# Sequence edits in a minibinder against a DUF3263 protein

The target was a DUF3263 domain-containing protein from Microbacterium.

Target sequence: MITPDDDFGLPDDRARQLLAFAAAHPNLARAEEGIRRELGLTPARYHQLLRRLIDTQQALDIDPMLTHRLRRTRDEAQAELARRLGTAH

Starting binder sequence: SDAIEEFDSAESLSIKELYAILRRLSRELAAARRREDSEYTRELEERMYDLAFMVAIRSADDD

The predicted pose of the binder on its target:
């Protein structure tokens, strides 16, 4: 049983929080203390939630430009992974 | 499970260590596909994509 975008949902204020943090910190890798302090999440958990959130209509409604940018980053990451594992010999 | 626990601590790992984990997951994924274990296969794919996303964000930072 697969529900499309409805499977992943956050309260609207929480979704806005996650996207707003990403928008305010273009260098997310260096924002680890802010993730813990402002969002109450580990950085790994934040990135996991963010990856899932950007596939939803909710994220498009909140910040479409950021959402498309993050989707592009994800797509590039998956392509690079396939390249590195496929050529690892 | 062990994959979830590794993900929660992944922020302390180097890019090389993250790719080492990804290579290990890739071998496990091949084995799961051979067994036709479709639920475990999907779980492994999700974890690999989570790690790849994190690597991409950290790598973009190293310009």
């Amino acid at each position: 049983m697969i529900t499309p975008d409805d499977d992943f949902g956050l309260p609207d204020d929480r979704a806005r929080q996650l996207l707003a943090f990403a928008a305010a910190h273009p260098n997310l890798a260096r924002a680890e203390e802010g993730i813990r302090r402002e969002l109450g999440l580990t950085p790994a958990r934040y990135h996991q939630l963010l990856r899932r959130l950007i596939d939803t209509q909710q994220a498009l409604d909140i910040d479409p430009m950021l959402t498309h940018r993050l989707r592009r980053t994800r797509d590039e990451a998956q392509a690079e992974l396939a390249r590195r594992l496929g050529t690892a010999h | 499970s062990d994959a979830i626990e590794e993900f929660d601590s992944a922020e302390s790992l180097s890019i090389k260590e993250l790719y080492a984990i990804l290579r290990r997951l890739s071998r496990e994924l091949a084995a799961a596909r051979r067994r036709e274990d479709s639920e475990y296969t999907r779980e492994l794919e999700e974890r690999m994509y989570d790690l790849a996303f994190m690597v991409a964000i950290r790598s973009a930072d190293d310009d």

All structures and binding effects were predicted in silico, not measured.

## 1. Tyr49 to Lys

The binder was edited from Tyr49 to Lys in helix 3, with no net effect on predicted binding. The tyrosine had rested against target Arg51 and Gln78, whereas lysine kept only Arg51, and binder Ala52 lost target Leu81. The aromatic ring thus appeared dispensable here. The starting design remained the parent.

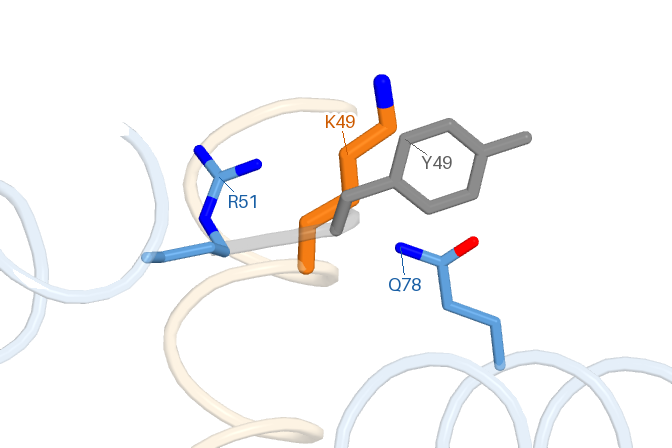
Tyr49 to Lys, with the old side chain in gray, the new one in orange, and target Arg51 and Gln78 in blue. In every panel, a dashed line is a polar contact in that particular model; the description keeps to bonds found in a majority of the models.

## 2. Arg23 to Glu

Arg23 to Glu was tried in helix 2, and modelled binding rose. Arginine had leaned on target Leu85, while glutamate had no persistent partner. Elsewhere, binder Met48 and Tyr49 gained packing against target Leu81. That packing, or the removal of positive charge near target Arg84, may have helped. This variant became the parent.

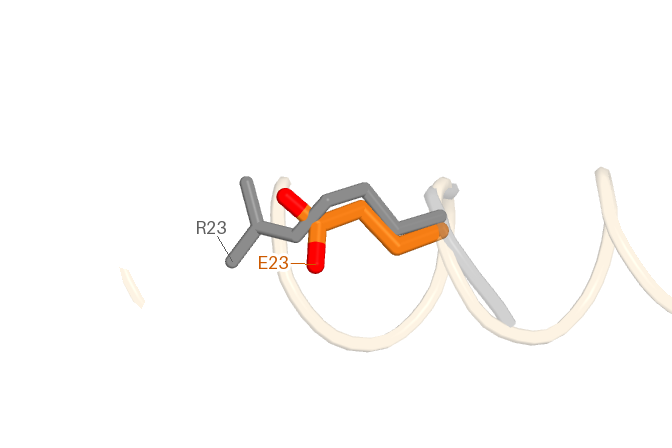
Arg23 to Glu, with the old binder superimposed on the new pose and no target residue near enough to draw.

## 3. Ser12 to Thr and Glu46 to Tyr

Carrying Ser12 to Thr in a loop and Glu46 to Tyr in helix 3, the binder was predicted to bind worse than the parent. Thr12 lost the serine's hydrogen bond to target Glu32, and Tyr46 traded a salt bridge with target Arg51 for glancing contacts. The binder shifted, its Glu11 pairing with target Arg36. Either polar loss could have contributed, and neither edit was kept.

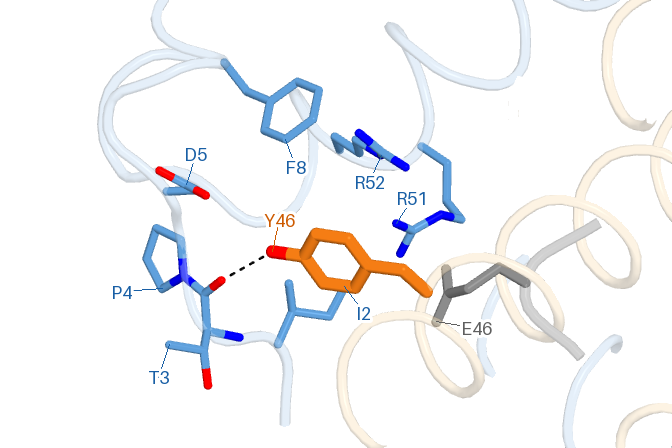
Glu46 to Tyr, near target Asp5, Arg51 and Arg52.

## 4. Asp8 to Glu and Met54 to Phe

The edits were Asp8 to Glu in helix 1 and Met54 to Phe in helix 3, and a predicted impairment followed. Glu8 gave up light contact with target Thr42 and Ala44. Phe54 kept methionine's packing against target Pro43 and His47 and added Ala44, but the pose moved and binder Phe53 lost target Ile54. The rigid ring may have displaced the helix, although its effect was not isolated. Both edits were discarded.

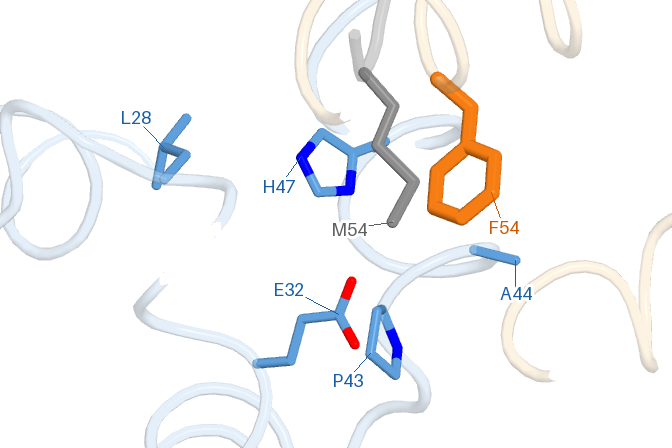
Met54 to Phe, beside target Pro43, Ala44 and His47.

## 5. Phe7 to Trp and Arg58 to Val

When Phe7 to Trp in helix 1 was tried with Arg58 to Val in helix 3, computed binding dropped. Binder position 7 still lay against target Ala44 and position 58 against target Ala29, while binder Asp8 gained a hydrogen bond to target Gln48. These contacts did not explain the decline. The parent was retained.

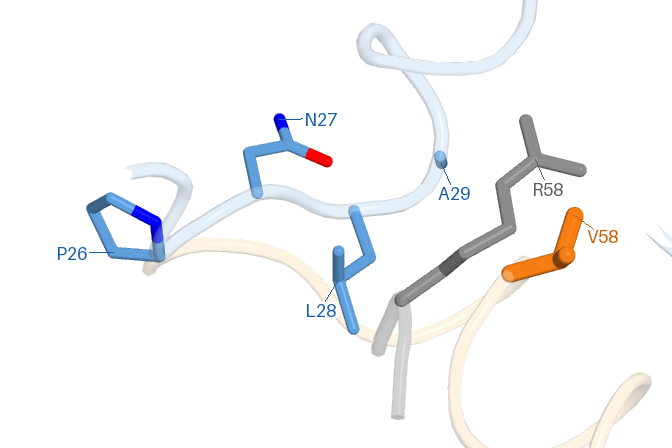
Arg58 to Val, alongside target Pro26 through Ala29.

## 6. Glu46 to Asp

With Glu46 to Asp in helix 3, the binder was expected to bind much like the parent. The shorter acid preserved the salt bridge to target Arg51, suggesting that charge mattered more than reach at this position. Glu46 stayed in the parent.

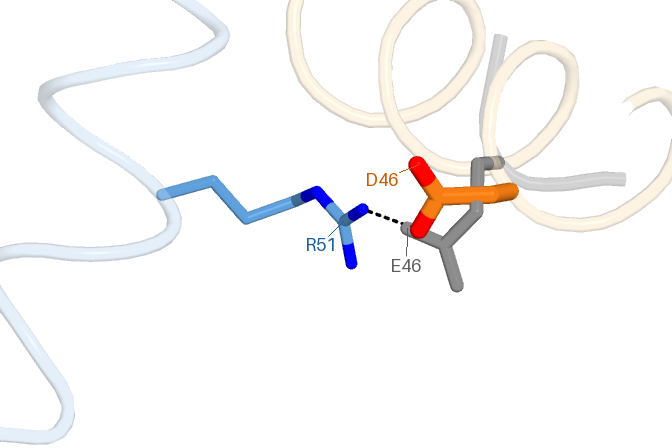
Glu46 to Asp, with target Arg51.

## 7. Phe7 to Tyr

The binder received Phe7 to Tyr in helix 1, and the predicted result was a large impairment. Phenylalanine had sat against target Ala44, but the variant could not be placed reliably on the target. Why an added hydroxyl cost so much in this parent was therefore unclear, and the edit was dropped.

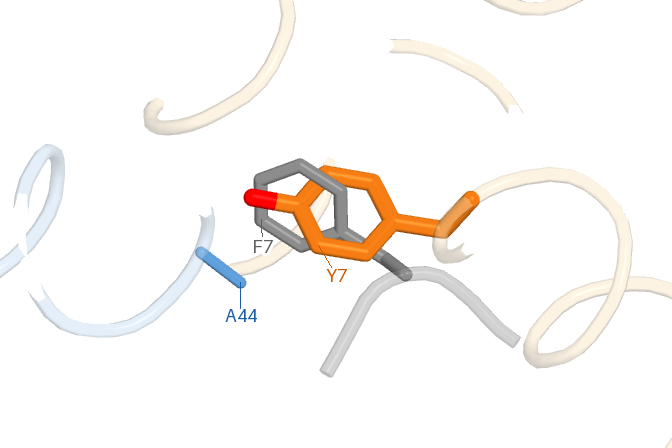
Phe7 to Tyr, next to target Ala44.

## 8. Ala52 to Phe

Ala52 to Phe was tested in helix 3, and binding fell in the model. Alanine had fitted against target Ala77 and Leu81, and phenylalanine reached target Glu80 and Arg84 as well. The broader contact brought no benefit, possibly because a small side chain lets the two helices sit closer. The parent kept Ala52.

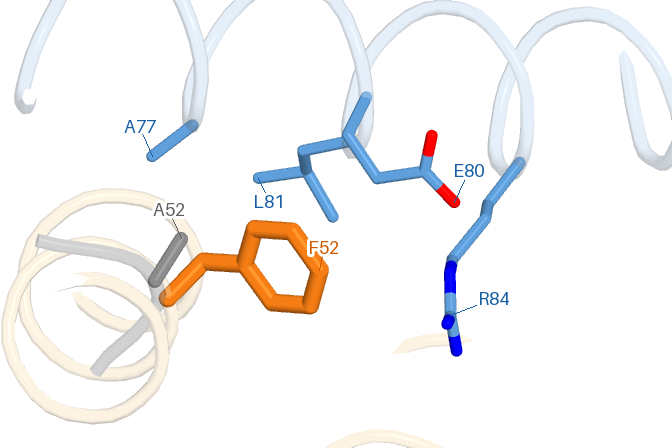
Ala52 to Phe, among target Ala77, Glu80, Leu81 and Arg84.

## 9. Met54 to His

Carrying Met54 to His in helix 3, the binder was predicted to bind better than the parent. Methionine had packed against target Pro43 and His47, whereas histidine touched target Ala44 and hydrogen-bonded to His47. As the pose adjusted, binder Glu11 gained a salt bridge to target Arg36, though binder Met48 and Tyr49 left target Leu81. A ring able to hydrogen-bond probably suited this partly polar site. The edit was carried forward.

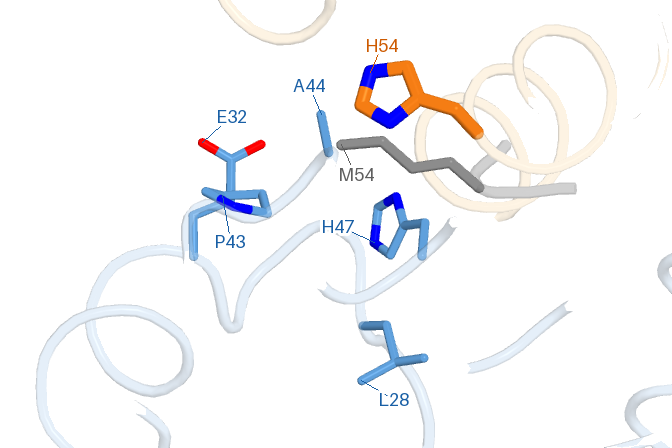
Met54 to His, with target Glu32, Pro43, Ala44 and His47.

## 10. Asp50 to Thr

The edit was Asp50 to Thr in helix 3, and a severe loss of predicted binding followed. Aspartate had hydrogen-bonded to target Gln48 and formed salt bridges with target Arg51 and Arg52. The variant had no dependable binding pose, plausibly because neutral threonine could not complement this basic patch. Asp50 was retained.

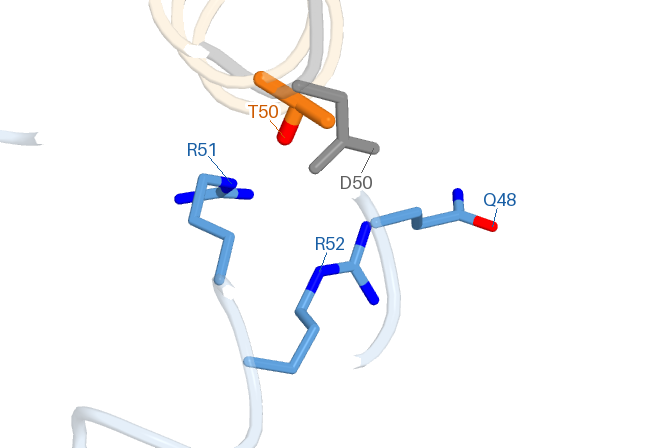
Asp50 to Thr, with the variant superimposed on the earlier pose beside target Gln48, Arg51 and Arg52.

## 11. Met48 to Tyr and Ala52 to Tyr

Met48 to Tyr and Ala52 to Tyr were tried together in helix 3, and modelled binding dropped sharply. Tyr48 lost methionine's faint contact with target Leu81 and Leu85. Tyr52 left target Ala77, kept Leu81, and hydrogen-bonded to the backbone of target Gln78 and Ala82. The binder moved, and its Leu22 lost target Leu81. Bulk at position 52 was again a plausible cause, though Tyr48 may have contributed. Neither edit was kept.

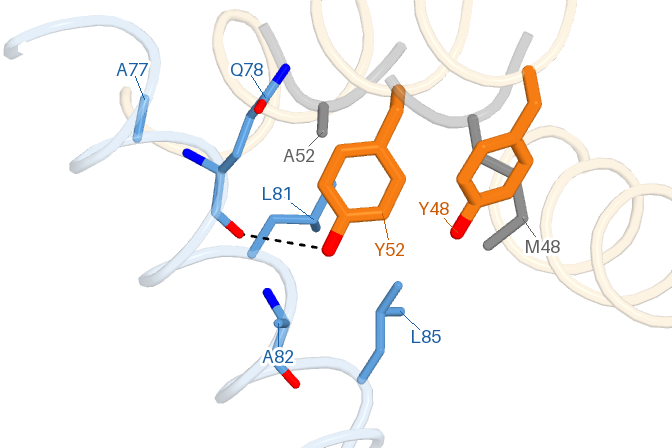
Met48 to Tyr and Ala52 to Tyr, along target Ala77, Gln78, Leu81, Ala82 and Leu85.

## 12. Arg58 to Lys

With Arg58 to Lys in helix 3, the binder was computed to bind worse than the parent. Arginine had only grazed target Ala29 and Glu32, while lysine formed a salt bridge with Glu32. However, binder Phe7 lost target Gln48 and binder Tyr49 lost target Arg51, which may have outweighed the new pairing. Arg58 remained.

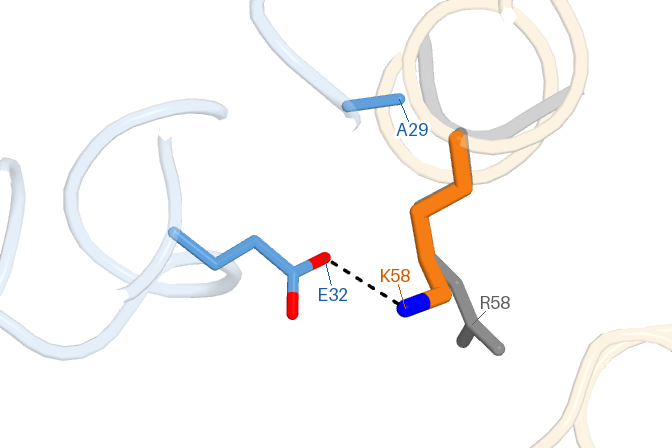
Arg58 to Lys, near target Ala29 and Glu32.

## 13. Phe53 to Leu

The binder was edited from Phe53 to Leu in helix 3, which greatly impaired predicted binding. The ring had nestled among target His47, Leu50, Arg51, Thr73 and Arg74, and no trustworthy pose emerged without it. Leucine, though hydrophobic, probably lacked the size and flat shape to fill this space between target helices. The edit was rejected.

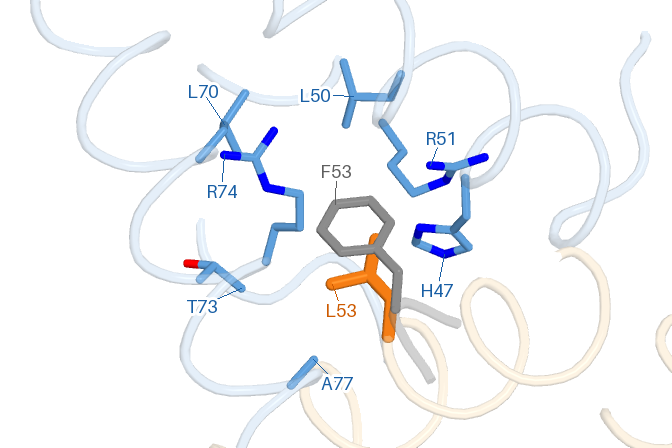
Phe53 to Leu, amid target His47, Leu50, Arg51, Thr73 and Arg74.

## 14. Phe7 to Met and Ser26 to Met

Phe7 to Met in helix 1 was tested with Ser26 to Met in helix 2, and predicted binding declined. Phe7 had packed against target Ala44 and Gln48, but Met7 merely brushed Ala44. Met26 kept the serine's contact with target Leu85 and added Arg84. In the altered pose, binder Glu11 lost target Arg36 and Pro43. Losses around helix 1 may have exceeded the gains elsewhere, and the parent stood.

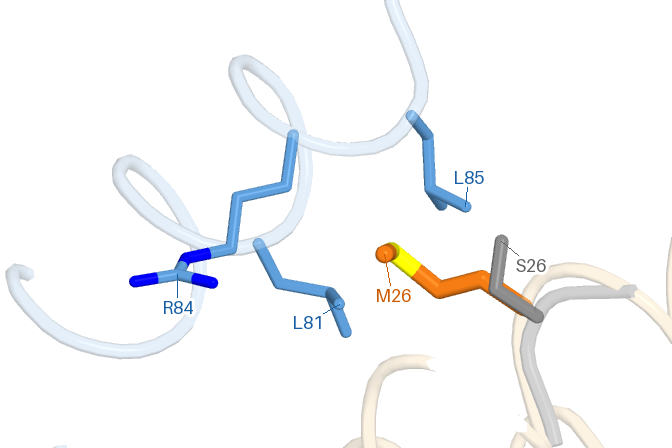
Ser26 to Met, with the old binder overlaid on the new pose near target Leu81, Arg84 and Leu85.

## 15. Glu11 to Leu

Carrying Glu11 to Leu in the loop after helix 1, the binder was expected to bind far worse than the parent. Glutamate had formed a salt bridge with target Arg36 and touched Pro43, whereas leucine met only target Ala44, which binder His54 lost. Binder Glu46 also came near the like-charged target Asp5. The missing salt bridge was a likely contributor, and Glu11 was kept.

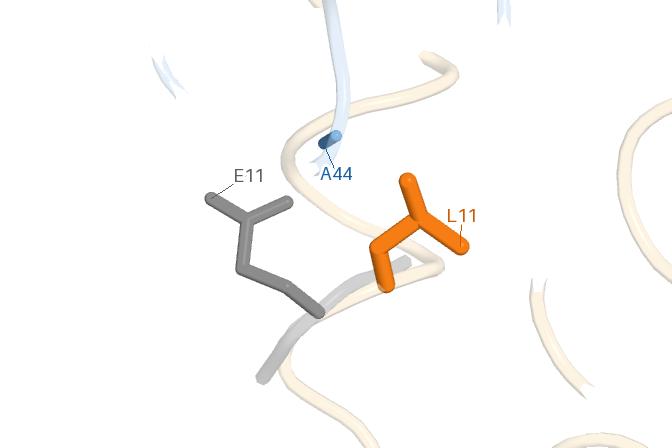
Glu11 to Leu, with the old binder overlaid on the new pose beside target Ala44.

## 16. Phe7 to Tyr and Ala60 to Glu

The edits were Phe7 to Tyr in helix 1 and Ala60 to Glu in helix 3, and a predicted enhancement followed. Tyr7 kept target Ala44 but lost Gln48. Where alanine had made no lasting contact, Glu60 formed a salt bridge with target Arg69 and a hydrogen bond with target Thr73. The pose shifted, returning binder Met48 and Tyr49 to target Leu81. Glu60 offered a plausible explanation, but the parent had acquired His54 since Tyr7 was tested alone, so neither edit was isolated. Both were carried forward.

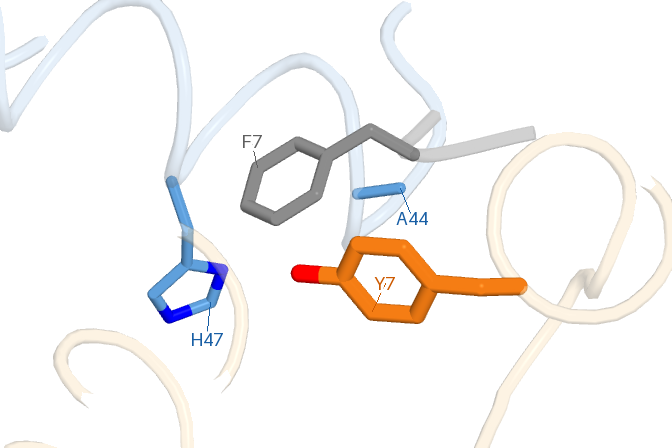
Phe7 to Tyr, with the old binder superimposed on the new pose near target Ala44 and His47.

## 17. His54 to Lys and Asp61 to Thr

His54 to Lys in helix 3 was tried with Asp61 to Thr in the following loop, and computed binding fell steeply. His54 had hydrogen-bonded to target Glu32 and lain against target Pro43 and His47. Asp61 had touched target Asn27 and hydrogen-bonded to the backbone of target Leu28. The variant's placement was too uncertain to show which loss mattered, and both edits were discarded.

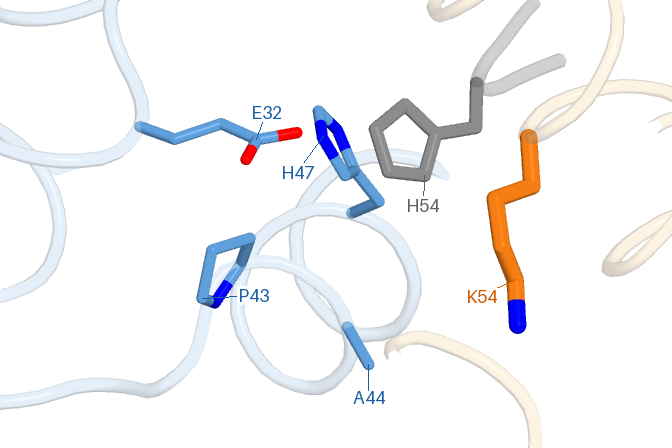
His54 to Lys, with target Glu32, Pro43, Ala44 and His47.

## Best design and target preferences

The best design came from trial 16 and combined Phe7 to Tyr, Arg23 to Glu, Met54 to His and Ala60 to Glu. It was predicted to bind far better than the starting design, with a confidently modelled interface.

Final binder sequence: SDAIEEYDSAESLSIKELYAILERLSRELAAARRREDSEYTRELEERMYDLAFHVAIRSEDDD

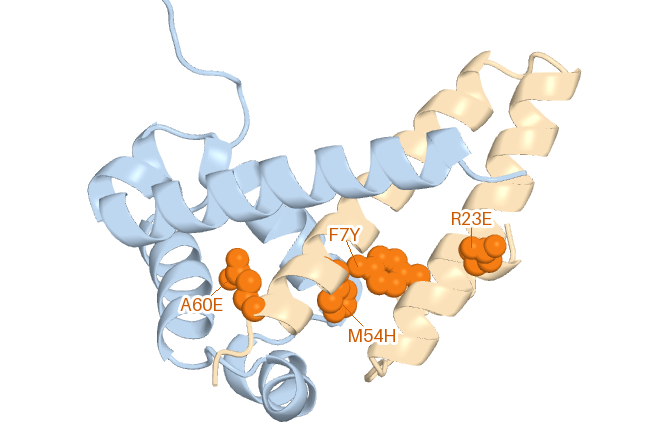
The final complex, with the target in pale blue, the binder in pale orange, and side chains that differ from the start as orange spheres.

The predictions favored acidic binder residues facing the target's arginines: Glu11 with Arg36, Glu23 with Arg84, Asp50 and either acid at position 46 with Arg51, and Glu60 with Arg69. Binder helix 3 carried most of the interface. There the preferred side chains were aromatic Phe53 between the target helices, small Ala52 against target Ala77 and Leu81, and hydrogen-bonding His54 near target Glu32 and His47. Binder Leu22, Leu29, Met48 and Tyr49 covered the hydrophobic patch at target Leu81 and Leu85.

At binder position 7, phenylalanine served against target Ala44, while tolerance of tyrosine depended on the surrounding design. The predictions argued against neutral replacements for binder Glu11 or Asp50, a smaller side chain at position 53, large rings at position 52, and lysine in place of Arg58, even where such edits added contacts.